The target, an N-acetyltransferase from Deinococcus (possibly one domain of it): MSDITIRNQTELKHYEAVLNGEVVAFAEYRPLEGAVMFAHTEVNESIEGKGIGSALIRQALDETRAAGKWVIPMCPFVVGFIQRHPEYVEAVNPQHRRIFGI

The starting binder, a nanobody: QVQLQESGGGLVQAGGSLRLSCAVSGSGFVPLPMGWYRQAPGKQREFVASINVVGRINYRDSVKGRFTISRDNAKNTVYLQMNSLKPEDTAVYYCNAEVLYLEEPLPVFDYWGQGTQVTVSS

In silico complex, binder last:
Amino acid sequence: MSDITIRNQTELKHYEAVLNGEVVAFAEYRPLEGAVMFAHTEVNESIEGKGIGSALIRQALDETRAAGKWVIPMCPFVVGFIQRHPEYVEAVNPQHRRIFGI
Amino acid sequence: QVQLQESGGGLVQAGGSLRLSCAVSGSGFVPLPMGWYRQAPGKQREFVASINVVGRINYRDSVKGRFTISRDNAKNTVYLQMNSLKPEDTAVYYCNAEVLYLEEPLPVFDYWGQGTQVTVSS
């Protein structure tokens, strides 16, 4: 049974995944006017390979798009997620896509 | 206000090594792709190496295996470690960065340093 909660800690400027009461992954961001810049993602070694990092990024990008804001993927984890899930390319400003390799 | 400052050039014997540095100074932006180009006398400027913000690297074929590009995002600095230098590597080396300004409309501008001379003697 997987009991994962993903939440946005707006005062800390990161999304976090919580498993059994423990933060096991986070994605740091910087809010900008019209955009959210995702600067750093960490996933605990103990939960690697379980899709938790991908679920974290999916929710973060979905919420950013729902807020009408561009995604600026400044970290490799988010770039990698978008490359594996091309439907998220449209979340990135078209003028930035070449720069991030997407 | 954005300035690129190269350092580390000089005279070195063939087979030797040099390390170039380029720091991007200023505020209100992030440098995204950073890289190195070079221009020998009488030739057009040519690409040497690039590294983007997420660590994707490209090299000119003739330097692959001898040169290593890296970056320190905390210092907005890119480095070029040049090993096994040959006289054909003699050139002025220019730092380049594409800079994203963090204010709407989030524009990207291209910046160049003034260059640093690398001379490889036989």

The site spans the target's strand residues L32, M37 and I72, loop residues E33, M74 and C75, and helical residues P76, V79, H96, R98, I99 and F100. Numbering is sequential along each chain, not an antibody scheme. All structures and effects here come from computation, not experiment. Each variant is made from the best design so far and compared with it.

Problem. In the binder's CDR3, E98 forms a salt bridge with target R98, while L106 touches target I72 and H96. Is binding impaired by E98K+L106S?

Solution. Yes, it is predicted to be impaired, and the variant has no reliable pose. Lysine may repel target R98, and serine offers less nonpolar surface. The starting design stays.

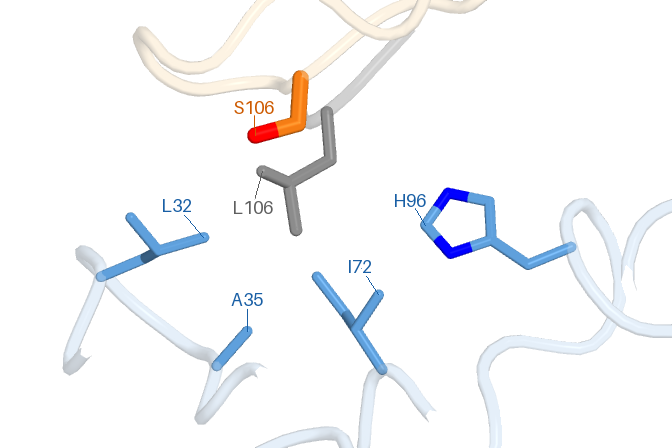
L106S, laid onto the earlier design's pose, near target L32, I72 and H96, with the old side chain gray, the new one orange and target residues blue. Here and below, any dashes link polar atoms that lie close in one sampled model; a bond that most other predictions lack is treated as absent in the text.

Problem. Binder P33 (CDR1) and V108 (CDR3) both rest against target I99. What's the effect of P33T+V108S on binding?

Solution. Negative, by prediction, with no dependable pose. Hydroxyl groups probably suit the nonpolar I99 poorly. Neither change is kept.

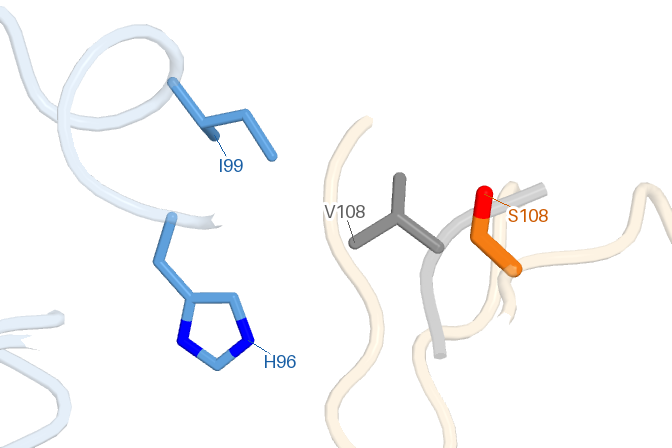
V108S beside target H96 and I99.

Problem. Binder P33 meets target I99, and binder L106 meets target I72 and H96. Could you help me understand how P33L+L106H affects recognition?

Solution. Predicted recognition improves greatly, and both changes carry forward. H106 keeps the backbone hydrogen bond to target H96, lies against target L32 and adds a hydrogen bond to the backbone of target E33. L33 only grazes target R98 and I99, while binder N52 gains a hydrogen bond to the I99 backbone. The added bonds may explain the gain, though neither change is tested alone.

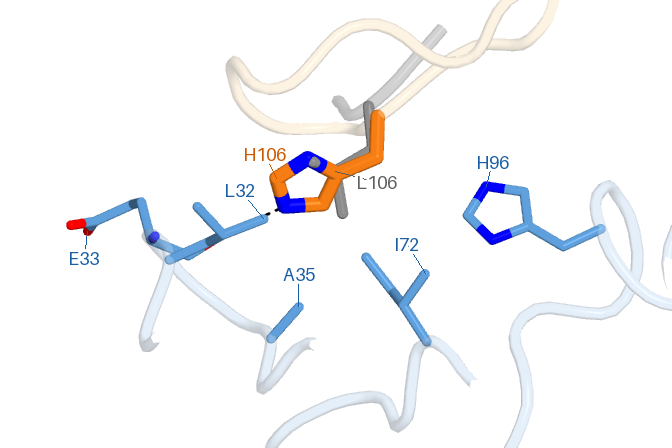
L106H among target L32, E33, I72 and H96.

Problem. Binder L32 (CDR1) touches target M74, I99 and F100, and binder E104 (CDR3) sits against target E33. Would L32V+E104P outcompete the best design so far?

Solution. Yes, the model suggests it would, and both changes are kept. V32 still reaches target M74 and I99. P104 retains contact with target E33 without placing two negative charges together, a plausible source of the gain.

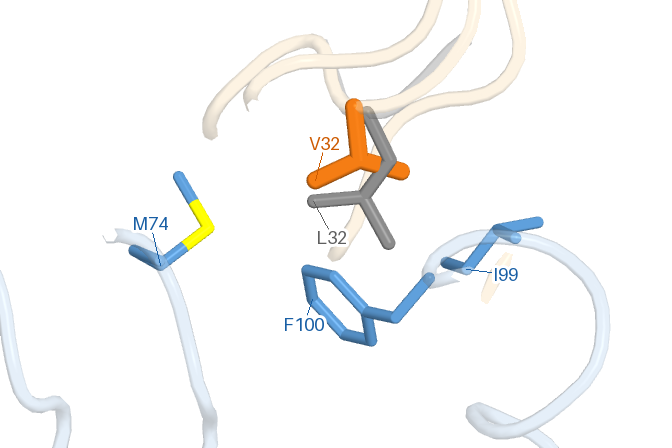
L32V beside target M74, I99 and F100.

Problem. In CDR2, binder V53 touches target M74 and F100, and binder V54 touches target C75, P76 and V79. Is binding impaired by V53Y+V54L?

Solution. Yes, predicted binding weakens, so both are dropped. Y53 keeps the same partners, but L54 loses target V79 and binder N52 loses its hydrogen bond. The added bulk may displace the loop.

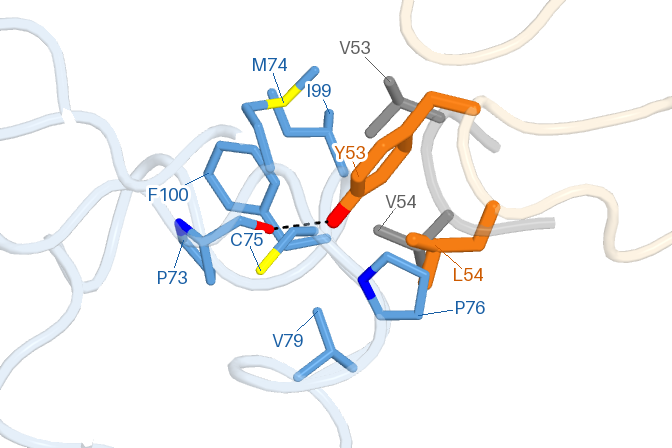
V53Y+V54L near target M74, P76, V79 and F100.

Problem. Binder V54 covers target C75, P76 and V79, while binder H106 touches target L32 and hydrogen-bonds to E33 and H96. What's the effect of V54L+H106M?

Solution. Strongly negative in the model, and neither is kept. L54 holds its partners and adds target F100, but M106 retains only the backbone bond to target H96. Methionine cannot replace histidine's side-chain hydrogen bond, making it the likelier culprit.

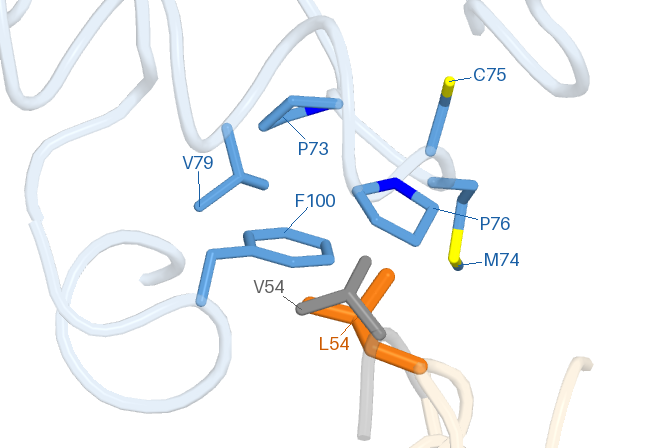
V54L near target C75, P76, V79 and F100.

Problem. Binder V53 lies on target M74 and F100, and binder V54 on target C75, P76 and V79. How does V53A+V54I affect recognition?

Solution. Predicted recognition looks essentially the same, so the valines stay. A53 loses target F100 while I54 adds target M74, which may balance out.

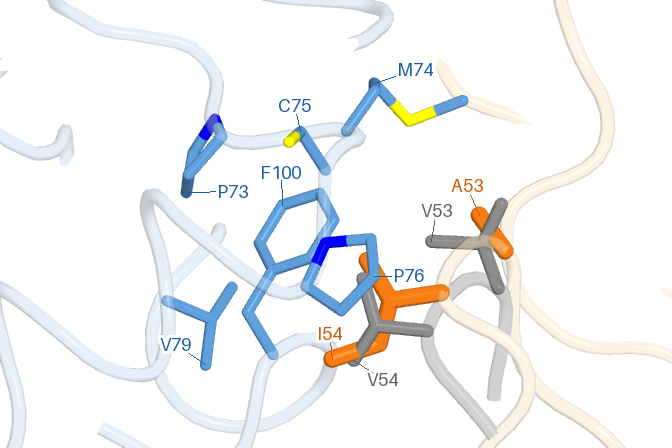
V53A+V54I near target M74, P76, V79 and F100.

Problem. Binder N52 (CDR2) hydrogen-bonds to the target's I99 backbone, and binder L100 (CDR3) contacts target I72 and H96. Would N52T+L100Q outcompete the best design so far?

Solution. No, it is expected to lose badly and is discarded. No trustworthy pose emerges. Threonine may be too short for the bond, and glutamine brings a polar amide into largely nonpolar surroundings.

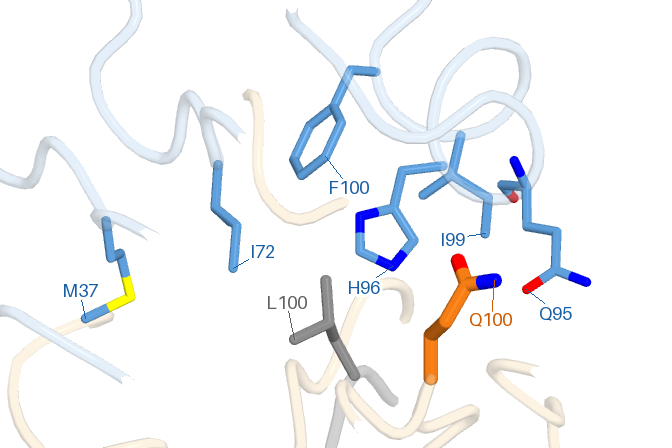
L100Q among target M37, I72, H96 and F100.

Problem. Binder V53 contacts target M74 and F100, and binder V108 contacts target I99. Is binding impaired by V53G+V108P?

Solution. Yes, severely, by prediction, and the pose is uncertain. Glycine removes a side chain and proline constrains the backbone, so either could unsettle its loop. Both valines remain.

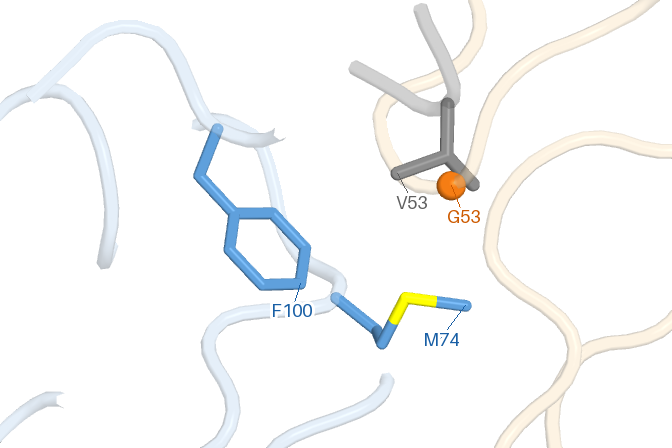
V53G beside target M74 and F100.

Problem. Binder V32 touches target M74 and I99, and binder V108 also touches I99. What's the effect of V32L+V108Q?

Solution. The computed effect is strongly negative, with no reliable pose, and both are dropped. Earlier designs accommodated leucine at 32, so suspicion falls on the polar glutamine beside target I99.

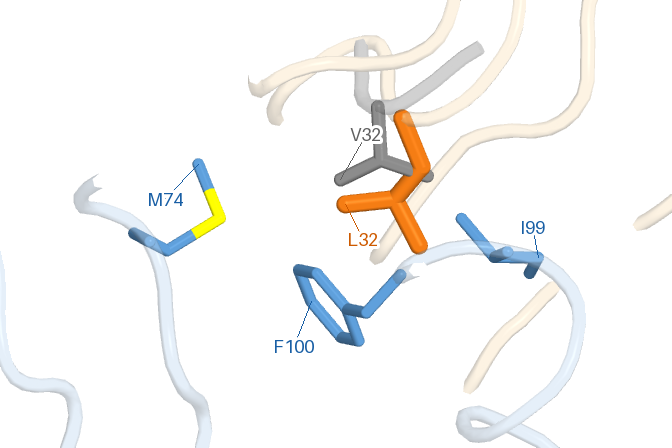
V32L beside target M74, I99 and F100.

Problem. In CDR1, binder V30 rests on target M74, and binder V32 on target M74 and I99. What does V30T+V32Y do to recognition?

Solution. Modelled recognition suffers greatly, so neither is kept. T30 merely brushes target M37 and M74. Y32 keeps its partners, but the binder loses N52's hydrogen bond and E98's salt bridge, perhaps because the large ring shifts the interface.

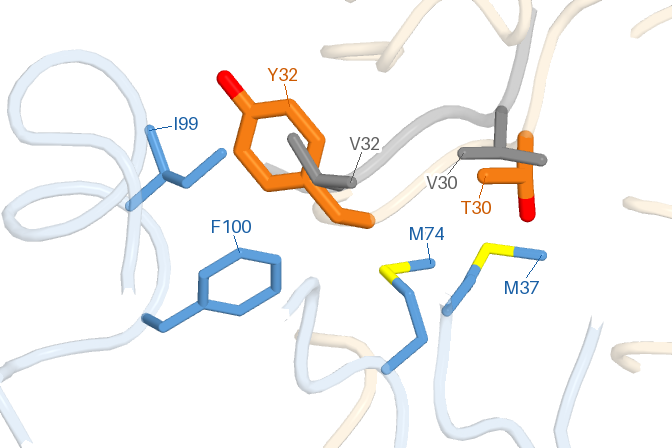
V30T+V32Y near target M37, M74, I99 and F100.

Problem. Binder V30 touches target M74, and binder E98 pairs with target R98. Would V30P+E98D outcompete the best design so far?

Solution. No, it is predicted to lose and is set aside. P30 hardly reaches target M74, and the shorter D98 forms no salt bridge, only skimming target I99. Both residues seem to give up contact with little in return.

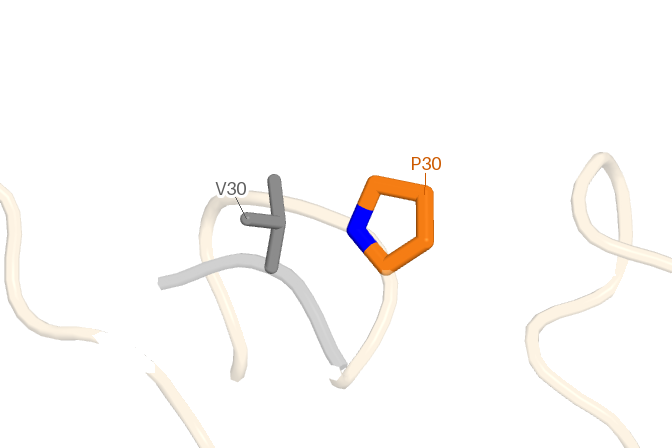
V30P, with the old binder laid onto the new pose and no target residue close enough to draw.

Problem. Binder V32 meets target M74 and I99, and binder V53 meets target M74 and F100. Is binding impaired by V32D+V53M?

Solution. Yes, heavily, in the prediction, and both are rejected. M53 keeps its partners, but binder D32 and V30 both lose target M74. A charge against this nonpolar patch is probably costly.

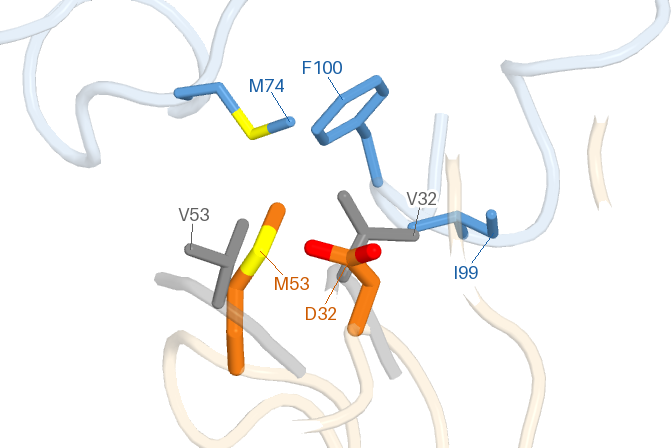
V32D+V53M near target M74, I99 and F100.

Problem. In CDR3, binder L102 touches target L32, and binder P105 grazes target N93. What's the effect of L102M+P105N?

Solution. Neutral, as computed, so neither is adopted. M102 extends to target R30 and M37, while N105 makes no lasting contact. The contacts do not explain why the wider reach brings no gain.

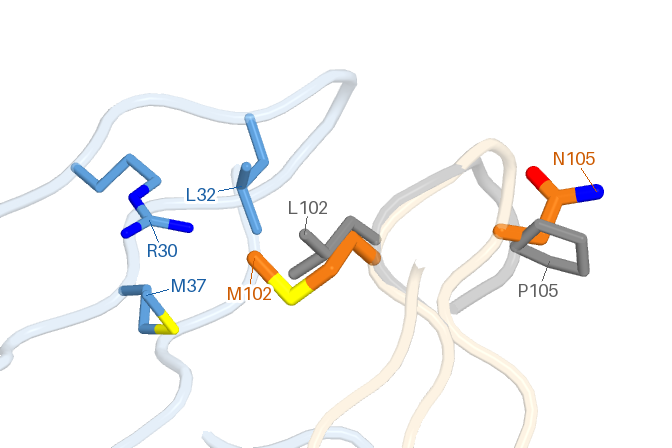
L102M+P105N near target R30, L32 and M37.

Problem. Binder L33 brushes target R98, with which binder E98 forms its salt bridge. Could you help me understand how L33H+E98Y affects recognition?

Solution. Recognition is predicted to be about the same, and neither is kept. Both rings settle on target I99, while the salt bridge, binder N52's hydrogen bond and binder V108's contact disappear. The new packing may offset those losses.

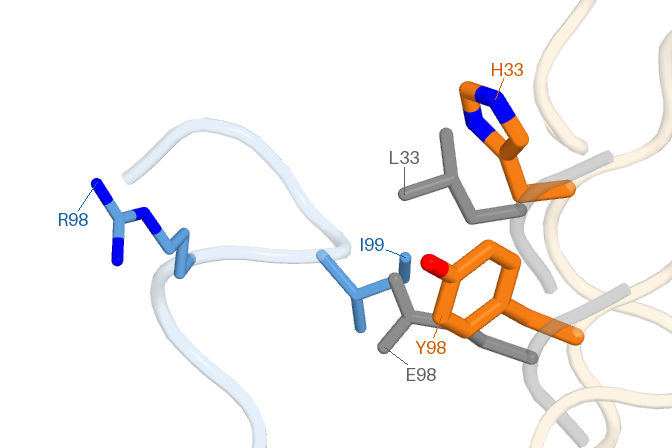
L33H+E98Y beside target R98 and I99.

Problem. In CDR1, binder F29 has no stable target contact, and binder V30 touches target M74. Would F29I+V30I outcompete the best design so far?

Solution. Yes, it is expected to, and both changes carry forward. I30 spans target M37 and M74, while I29 still makes no steady contact. Binder V32 loses target M74 and binder L100 loses target I72. Isoleucine's longer reach at 30 plausibly outweighs this, though I29 could help indirectly.

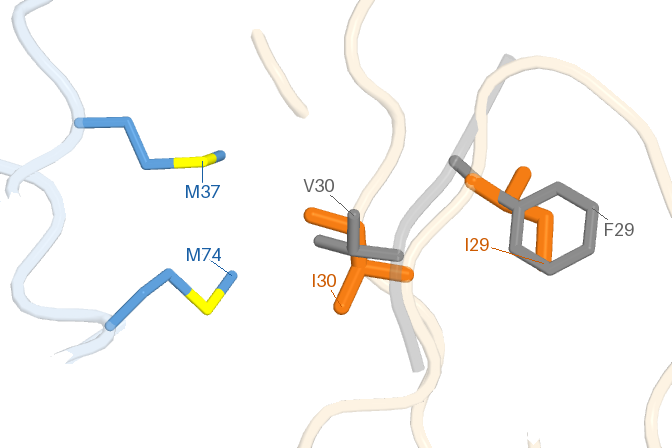
F29I+V30I near target M37 and M74.

Problem. Binder N52 hydrogen-bonds to the target's I99 backbone, and binder V53 touches target M74 and F100. Is binding impaired by N52R+V53L?

Solution. Yes, predicted binding falls sharply, and both are dropped. R52 bonds to the backbone of target R98 and I99 and lies along I99, F100 and G101, while L53 loses F100. The contacts alone do not explain so large a loss, though arginine near target R98 may be unfavorable.

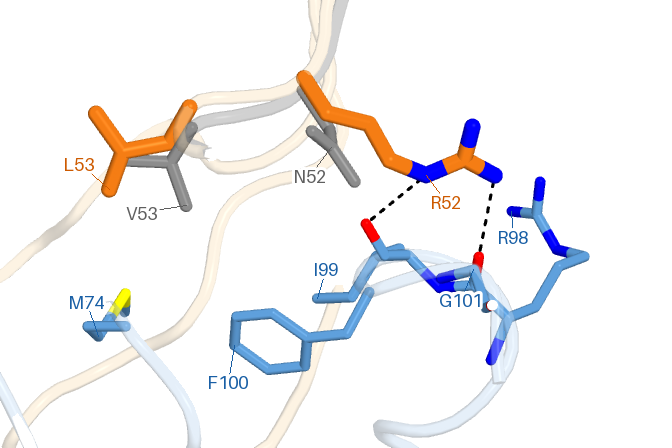
N52R+V53L near target M74, R98, I99, F100 and G101.

The best design overall carries F29I+V30I+L32V+P33L+E104P+L106H. It has a confidently modelled interface and is predicted to bind far better than the start: QVQLQESGGGLVQAGGSLRLSCAVSGSGIIPVLMGWYRQAPGKQREFVASINVVGRINYRDSVKGRFTISRDNAKNTVYLQMNSLKPEDTAVYYCNAEVLYLEPPHPVFDYWGQGTQVTVSS

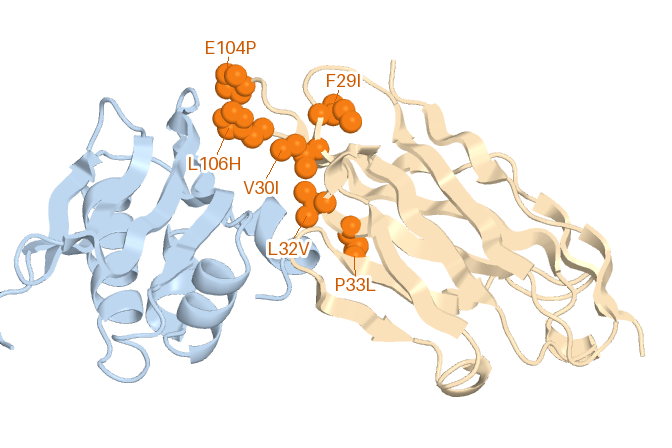
The whole final complex, target pale blue and binder pale orange, with side chains that differ from the start as orange spheres.

The predictions favor nonpolar side chains of modest size over the target's M37, M74, P76, V79, I99 and F100. On the binder, that means isoleucine at 30, valine at 32, 53, 54 and 108, and leucine at 33 and 100. They also favor hydrogen bonds to the target's backbone, from binder H106 to E33, N52 to I99 and R56 to G101. Uncharged proline suits binder position 104, next to target E33. Binder E98 pairs with target R98, although a variant with tyrosine there and histidine at 33 does about as well.

The predictions disfavor variants with polar replacements at binder 30, 100 or 108, charge or a large ring at 32, longer side chains or glycine at 53, or loss of N52 or H106. Because every change came paired with another, these preferences remain inferences.